Biochemist: The target is an antirestriction protein from Gammaproteobacteria: MPFIRFYKMNPLLGMAVEEAFYEFSRTVSKYDGGAWEVVVDSDDVYAVYPVSLGSLEVGHDGNYVLPIEISSRAFGVYVSLAVYNKLCWLFHDQGNDALCEVFSSMYHSLRIWMIDTTELPPAEVEHILRMID

The starting design is a 93-residue minibinder: QAVLSLEELASVALILYRFFDGDDDDDGDEFRRAFSRFFRFLRDHADNGGKSTEHSRDAAEALISEFEIFARSPDPRKARYARYFLEVLRQLQ

In silico complex, binder last:
């Protein structure tokens, strides 16, 4: 089960994270459903991706990043980073420091992993870095 | 294992409500209303320091009955979420 790390913390949290992933994916791409699997699950590093899609076109208008096709694994890492950042912000606004810290830590750990460790193509990593800038 | 406080549960439920607000399938309004009452129940329970009252126990029992129906929903997303809501409600009774 993809999102299992969050469901193990609390089932409601798992549901919130899962829904945030689907909603963000539909907002930034032509994602239309399908199964998800784990990209990486080690220590604080956790990312998931949609397995039924080979690639997705994604960009960021606000950061002046024109859409290009990236692999579904690269897409999953981007969505994971974006969702962790968004949830951190939402919990901060609610005054929930504990959950804000969980997602802040997961965002930074995944970002470091993507830069230092991932086997994603460097061009896809650079595209993700521009979209999250 | 991280244990969420009642305030943290209420925060999560508020986020979840956003994702069901605007469902327009056949049972969407009923599911959304039940979920809104579940969110209110969690918030009220947290505001009462995690203590049950006769009123809050009656509300929990009504919500359990509703979500037991949704747990058998043909919509697998709603059925899955209803089963998790039941776990939380039964724990807080």
């Amino acid at each position: 089960m993809p999102f299992i790390r969050f469901y193990k913390m609390n089932p409601l949290l798992g549901m919130a994270v899962e829904e945030a992933f689907y909603e963000f994916s539909r907002t930034v791409s032509k994602y239309d459903g399908g199964a998800w699997e784990v990209v990486v699950d080690s220590d604080d590093v956790y990312a998931v991706y949609p397995v039924s899609l080979g690639s997705l076109e994604v960009g960021h208008d606000g950061n002046y990043v024109l859409p290009i096709e990236i692999s579904s694994r690269a897409f999953g890492v981007y969505v994971s980073l974006a969702v962790y950042n968004k949830l951190c912000w939402l919990f901060h606004d609610q005054g929930n420091d504990a959950l804000c810290e969980v997602f802040s830590s997961m965002y930074h750990s995944l970002r470091i992993w993507m830069i230092d460790t991932t086997e994603l193509p460097p061009a896809e990593v650079e595209h993700i870095l521009r979209m999250i800038d | 294992q991280a244990v969420l406080s009642l305030e943290e549960l209420a925060s999560v439920a508020l986020i979840l409500y956003r994702f069901f607000d605007g469902d327009d399938d056949d049972d969407g309004d009923e599911f959304r209303r039940a979920f809104s009452r579940f969110f209110r129940f969690l918030r009220d329970h947290a505001d009462n320091g995690g203590k049950s009252t006769e009123h809050s126990r009656d509300a929990a029992e009504a919500l359990i009955s509703e979500f037991e129906i949704f747990a058998r929903s043909p919509d697998p997303r709603k059925a899955r979420y209803a089963r998790y809501f039941l776990e939380v409600l039964r724990q807080l009774q």

How does it sit?

Structural biologist: The binder's first helix lays V12, I15, L16 and F19 across a largely helical surface that includes the target's L12, M15, A16 and F91, while its E8 and S11 meet the target's N96. From the binder's fourth helix, Y81, Y84 and F85 gather around the target's M15. These structures and every binding outcome are computed, not measured.

Biochemist: Is predicted binding enhanced by Y81H?

Structural biologist: No, diminished. The tyrosine rests against the target's M15 and E19 and hydrogen-bonds to E19. Histidine yields no reliable pose, perhaps because its smaller, more polar ring covers the methionine poorly.

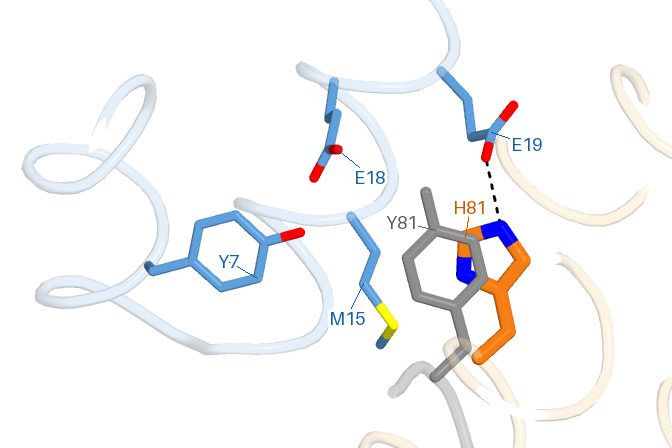
Y81H near the target's M15 and E19, with the old side chain gray, the new one orange and target residues blue. In every panel, a dashed line is a polar contact in that particular model; only those that persist from model to model count as bonds in the text.

Biochemist: Does I15D improve or worsen predicted binding?

Structural biologist: It worsens it. Isoleucine leans on the target's F91, whereas with aspartate the model finds no dependable placement. Burying a charge against that ring is probably costly.

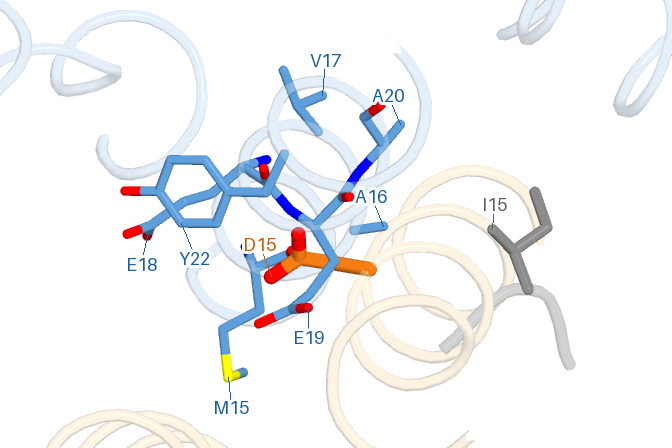
I15D laid onto the earlier pose, with the target's M15, A16 and E19.

Biochemist: In which direction does D21P push modelled binding?

Structural biologist: Sharply upward, making this the current lead. The loop aspartate has no stable target contact, and proline only grazes the target's E19, but the binder's I15 and F19 now reach the target's Q94 and L90, respectively. Proline may stiffen the loop, and it removes a negative charge near an acidic patch.

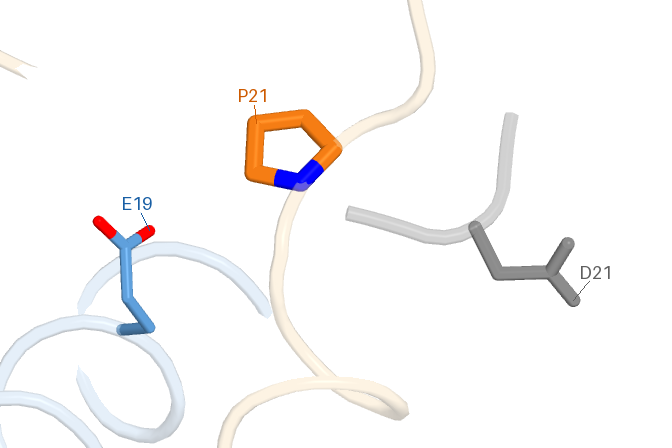
D21P beside the target's E19, with the old binder laid onto the new pose.

Biochemist: Is E8D predicted to be better, worse or the same as the current lead?

Structural biologist: Better, so it carries forward. Glutamate merely touches the target's N96; aspartate hydrogen-bonds to it and contacts the target's L99, although the binder's I15 leaves Q94. The shorter chain seems to position the carboxylate well.

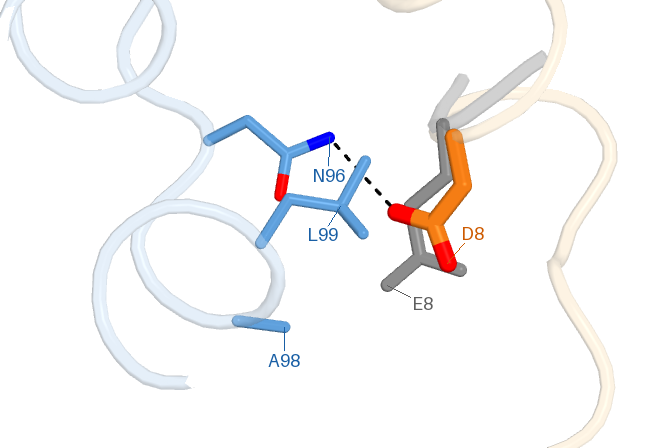
E8D with the target's N96, A98 and L99.

Biochemist: For predicted binding, is R18K an upgrade or a downgrade?

Structural biologist: Neither; a sideways move, and arginine stays. It only brushes the target's L90, while lysine keeps the charge without a lasting contact, so little appears to be at stake.

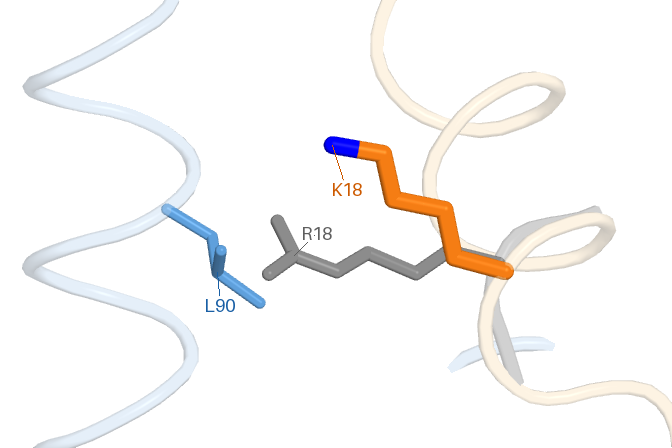
R18K near the target's L90.

Biochemist: Is modelled binding enhanced by L9A?

Structural biologist: No, greatly diminished. Leucine just skims the target's N10 and L12, and alanine reaches neither. The pose shifts, with the binder's D8 trading the target's N96 and L99 for N10. Such light contacts hardly explain the drop; leucine may help hold its helix in place.

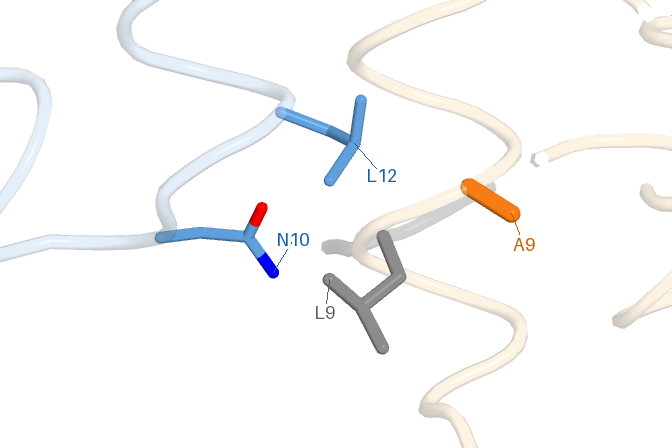
L9A with the target's N10 and L12.

Biochemist: Does L16Q improve or worsen the binding prediction?

Structural biologist: It worsens it greatly. Leucine nestles against the target's M15, A16 and E19, while glutamine leaves the pose uncertain. A polar amide probably struggles to find partners in this largely nonpolar spot.

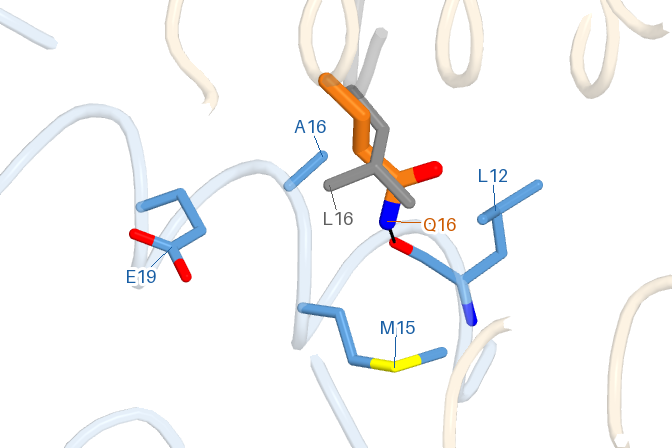
L16Q with the target's L12, M15, A16 and E19.

Biochemist: Which way does D8Q+R72K push predicted binding?

Structural biologist: Downward. Glutamine still touches the target's N96 but gives up aspartate's hydrogen bond and its contact with L99. The binder's S11 also loses the target's F91 and a hydrogen bond to Q94. Neither residue at binder position 72 engages the target, so D8Q is the likelier cause, though it isn't isolated.

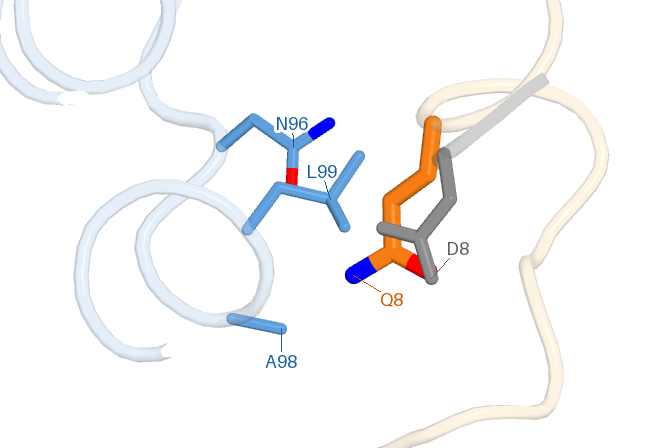
The D8Q mutation with the target's N96, A98 and L99.

Biochemist: Is L16A+R80W expected to bind better, worse or the same?

Structural biologist: Far better, and it becomes the current lead. At binder position 16, alanine touches the target's L12 instead of M15, A16 and E19. At position 80, arginine's hydrogen bond to the target's Y7 and salt bridge to E18 give way to tryptophan lying across P11, L12 and M15. The binder's R18 gains a salt bridge with the target's E23, and its Y81 reaches the target's L12. The surfaces may nest more closely, but this variant can't divide the credit.

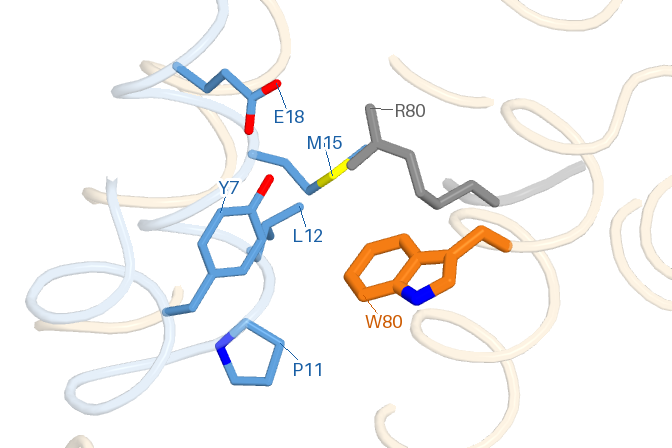
The R80W mutation with the target's Y7, P11, L12, M15 and E18.

Biochemist: In the model, is Y81K an upgrade or a downgrade?

Structural biologist: A large downgrade. Tyrosine covers the target's L12 and M15, while lysine holds nothing. The pose moves, the binder's V12 and A16 lose the target's L12, and the salt bridge to E23 goes. As with histidine, a large, mostly nonpolar ring seems to be missed.

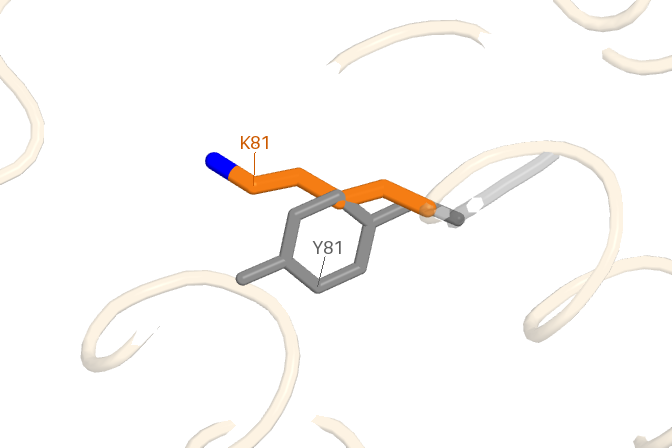
Y81K, with the old binder laid onto the new pose and no target residue close enough to draw.

Biochemist: Is predicted binding enhanced by V12S+A16L?

Structural biologist: No, diminished. Serine keeps valine's contacts with the target's L12 and L13 and hydrogen-bonds to N10, but loses F91. Leucine returns from the target's L12 to M15, A16 and E19, while the binder's W80 loses the target's P11 and its Y81 loses L12. Either added polarity or restored bulk could be responsible.

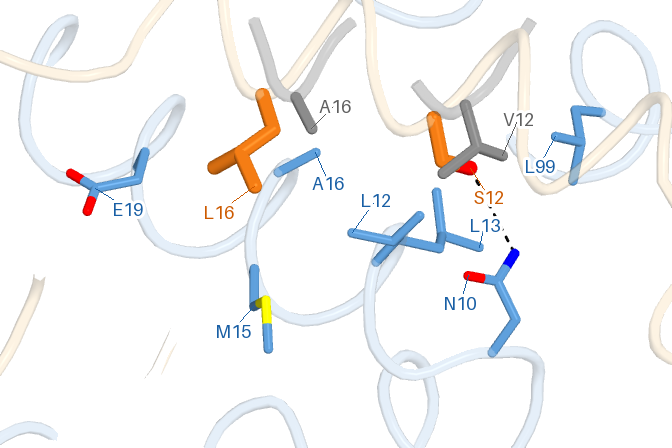
V12S+A16L with the target's N10, L12, L13, M15, A16 and E19.

Biochemist: Does L14Q improve or worsen modelled binding?

Structural biologist: Neither; it looks neutral, and leucine stays. Both side chains lie against the target's Q94, a polar neighbour that apparently accepts either. The binder's S11 adds a hydrogen bond to Q94 without evident benefit.

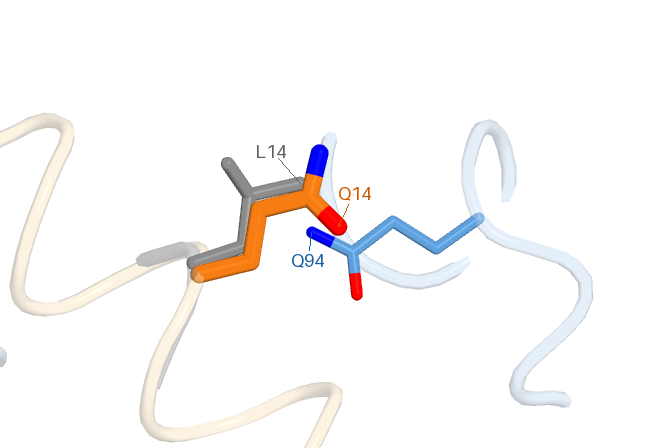
L14Q beside the target's Q94.

Biochemist: In which direction does S11R push predicted binding?

Structural biologist: Steeply downward. Serine tucks against the target's F91 and N96, hydrogen-bonding to N96 and, through backbone, to Q94. Arginine touches and hydrogen-bonds to Q94 alone, in a different pose. It is probably too bulky for the niche.

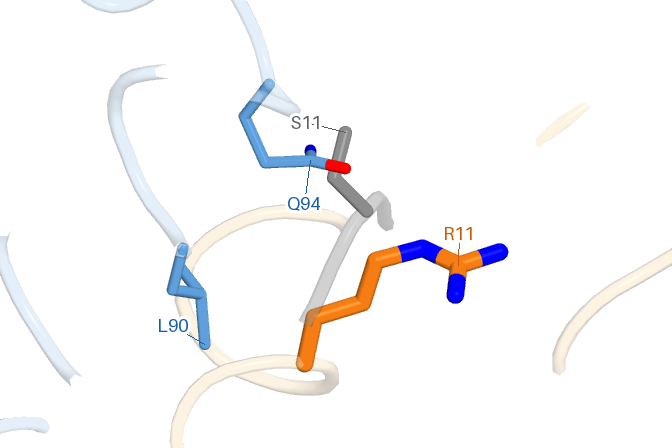
S11R with the target's L90 and Q94, the old binder laid onto the new pose.

Biochemist: Is F20L predicted to be better, worse or the same?

Structural biologist: About the same, so it isn't kept. Neither side chain in this loop position makes steady contact with the target, which likely explains the indifference.

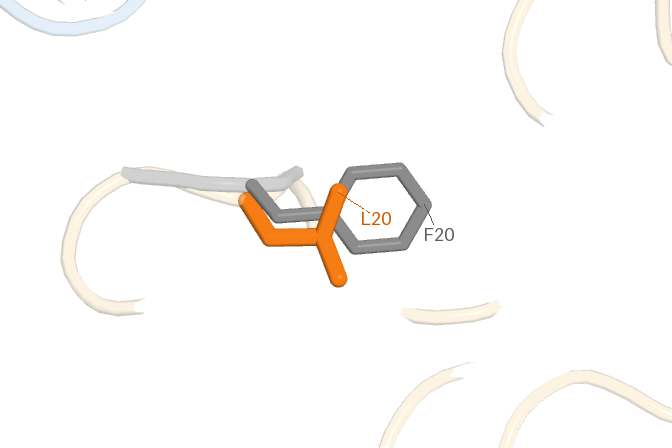
F20L, with no target residue close enough to draw.

Biochemist: For expected binding, is S11A+I15V an upgrade or a downgrade?

Structural biologist: Neither, and the current lead stands. Alanine loses serine's hydrogen bond to the target's N96 but still fits against F91 and N96, keeping the backbone bond to Q94. Valine retains the target's F91 and lets go of L90. Small size at binder position 11 and nonpolar character at 15 seem to suffice.

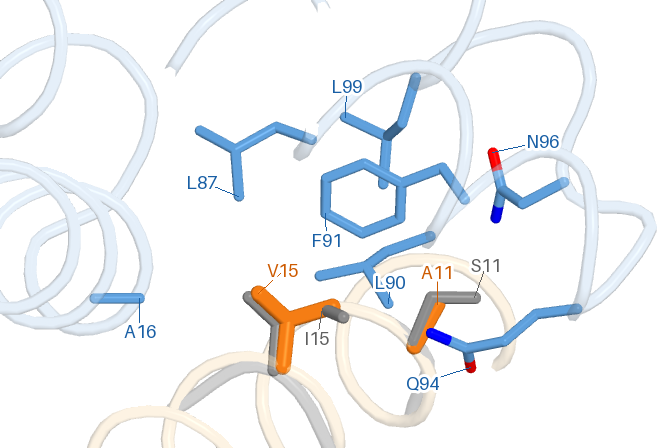
S11A+I15V with the target's L90, F91, Q94 and N96.

Biochemist: Is modelled binding enhanced by F19Y+W80R?

Structural biologist: No, essentially unaltered, so neither is adopted. Tyrosine keeps phenylalanine's contacts with the target's E19, A20, E23 and L90, losing L87. Arginine retains only the target's M15 from tryptophan's patch. Tryptophan may be dispensable, unless tyrosine compensates.

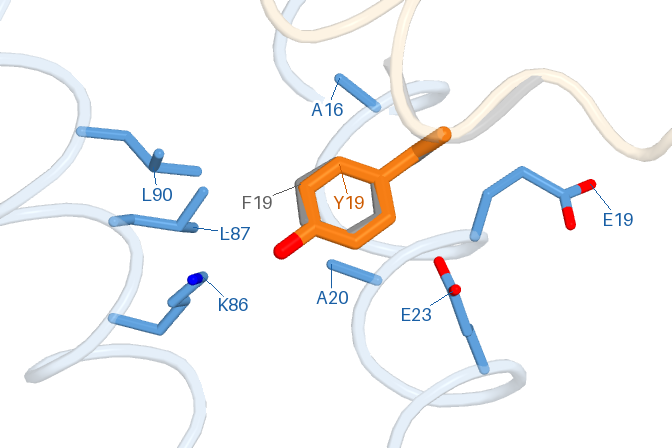
The F19Y mutation with the target's E19, A20, E23, L87 and L90.

Biochemist: Does F19Y alone improve or worsen predicted binding?

Structural biologist: Neither, so phenylalanine stays. Again the ring loses only the target's L87, and this partly polar site seems to tolerate a hydroxyl. That suggests W80R is roughly neutral too, and that L16A may account for much of the earlier gain, although it never appears alone.

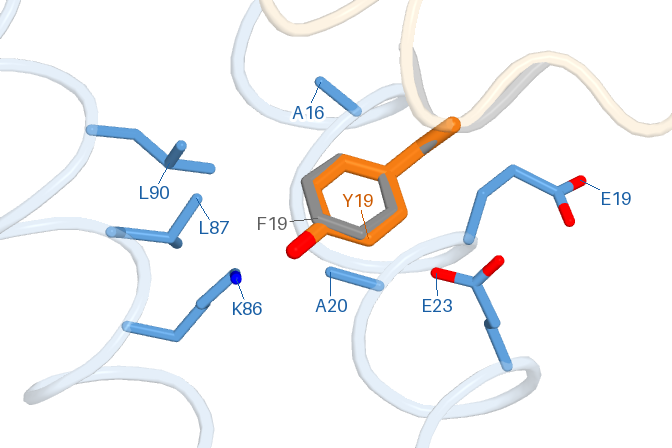
F19Y with the target's E19, A20, E23, L87 and L90.

Biochemist: Which way does L14Q+F85I push modelled binding?

Structural biologist: Downward. Glutamine still meets the target's Q94, but isoleucine loses phenylalanine's contact with the target's L12. The binder's W80 also slips off the target's M15, and its Y81 off L12. Since L14Q alone looks neutral, F85I is the probable cause, perhaps by loosening the aromatic cluster.

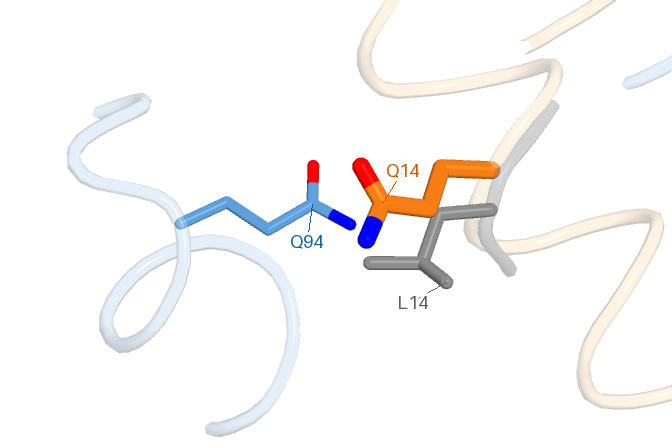
The L14Q mutation beside the target's Q94.

Biochemist: Which design comes out best overall?

Structural biologist: The one carrying E8D+L16A+D21P+R80W, which has a confidently modelled interface and is predicted to bind far better than the start: QAVLSLEDLASVALIAYRFFPGDDDDDGDEFRRAFSRFFRFLRDHADNGGKSTEHSRDAAEALISEFEIFARSPDPRKAWYARYFLEVLRQLQ

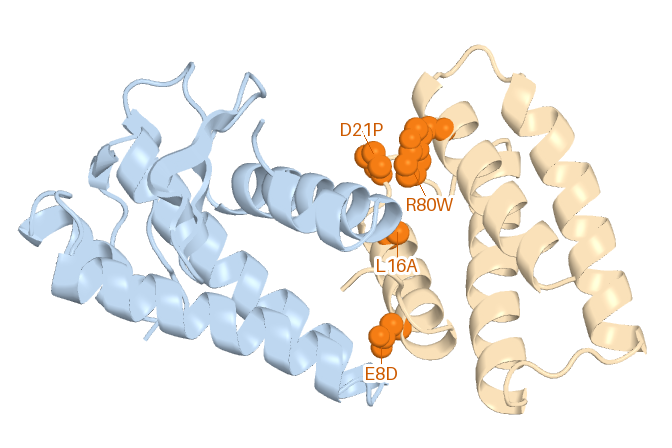
The final complex, with the target pale blue, the binder pale orange and side chains that differ from the start as orange spheres.

Biochemist: What does this target want from a binder?

Structural biologist: The predictions favor nonpolar cover for two patches. Around the target's L12 and M15, that means the binder's aromatic Y81 and F85, alongside Y84 and either tryptophan or arginine at 80. Around the target's L90 and F91, it means the binder's V12, isoleucine or valine at 15, and phenylalanine or tyrosine at 19.

They also favor small residues at binder positions 11 and 16, aspartate at 8 to hydrogen-bond with the target's N96, leucine at 9 and proline at 21. Positions 14, 18 and 20 tolerate the substitutions tried. They argue against bulk at 11, a negative charge at 15, a polar amide at 16, and giving up the tyrosine at 81 or, probably, the phenylalanine at 85.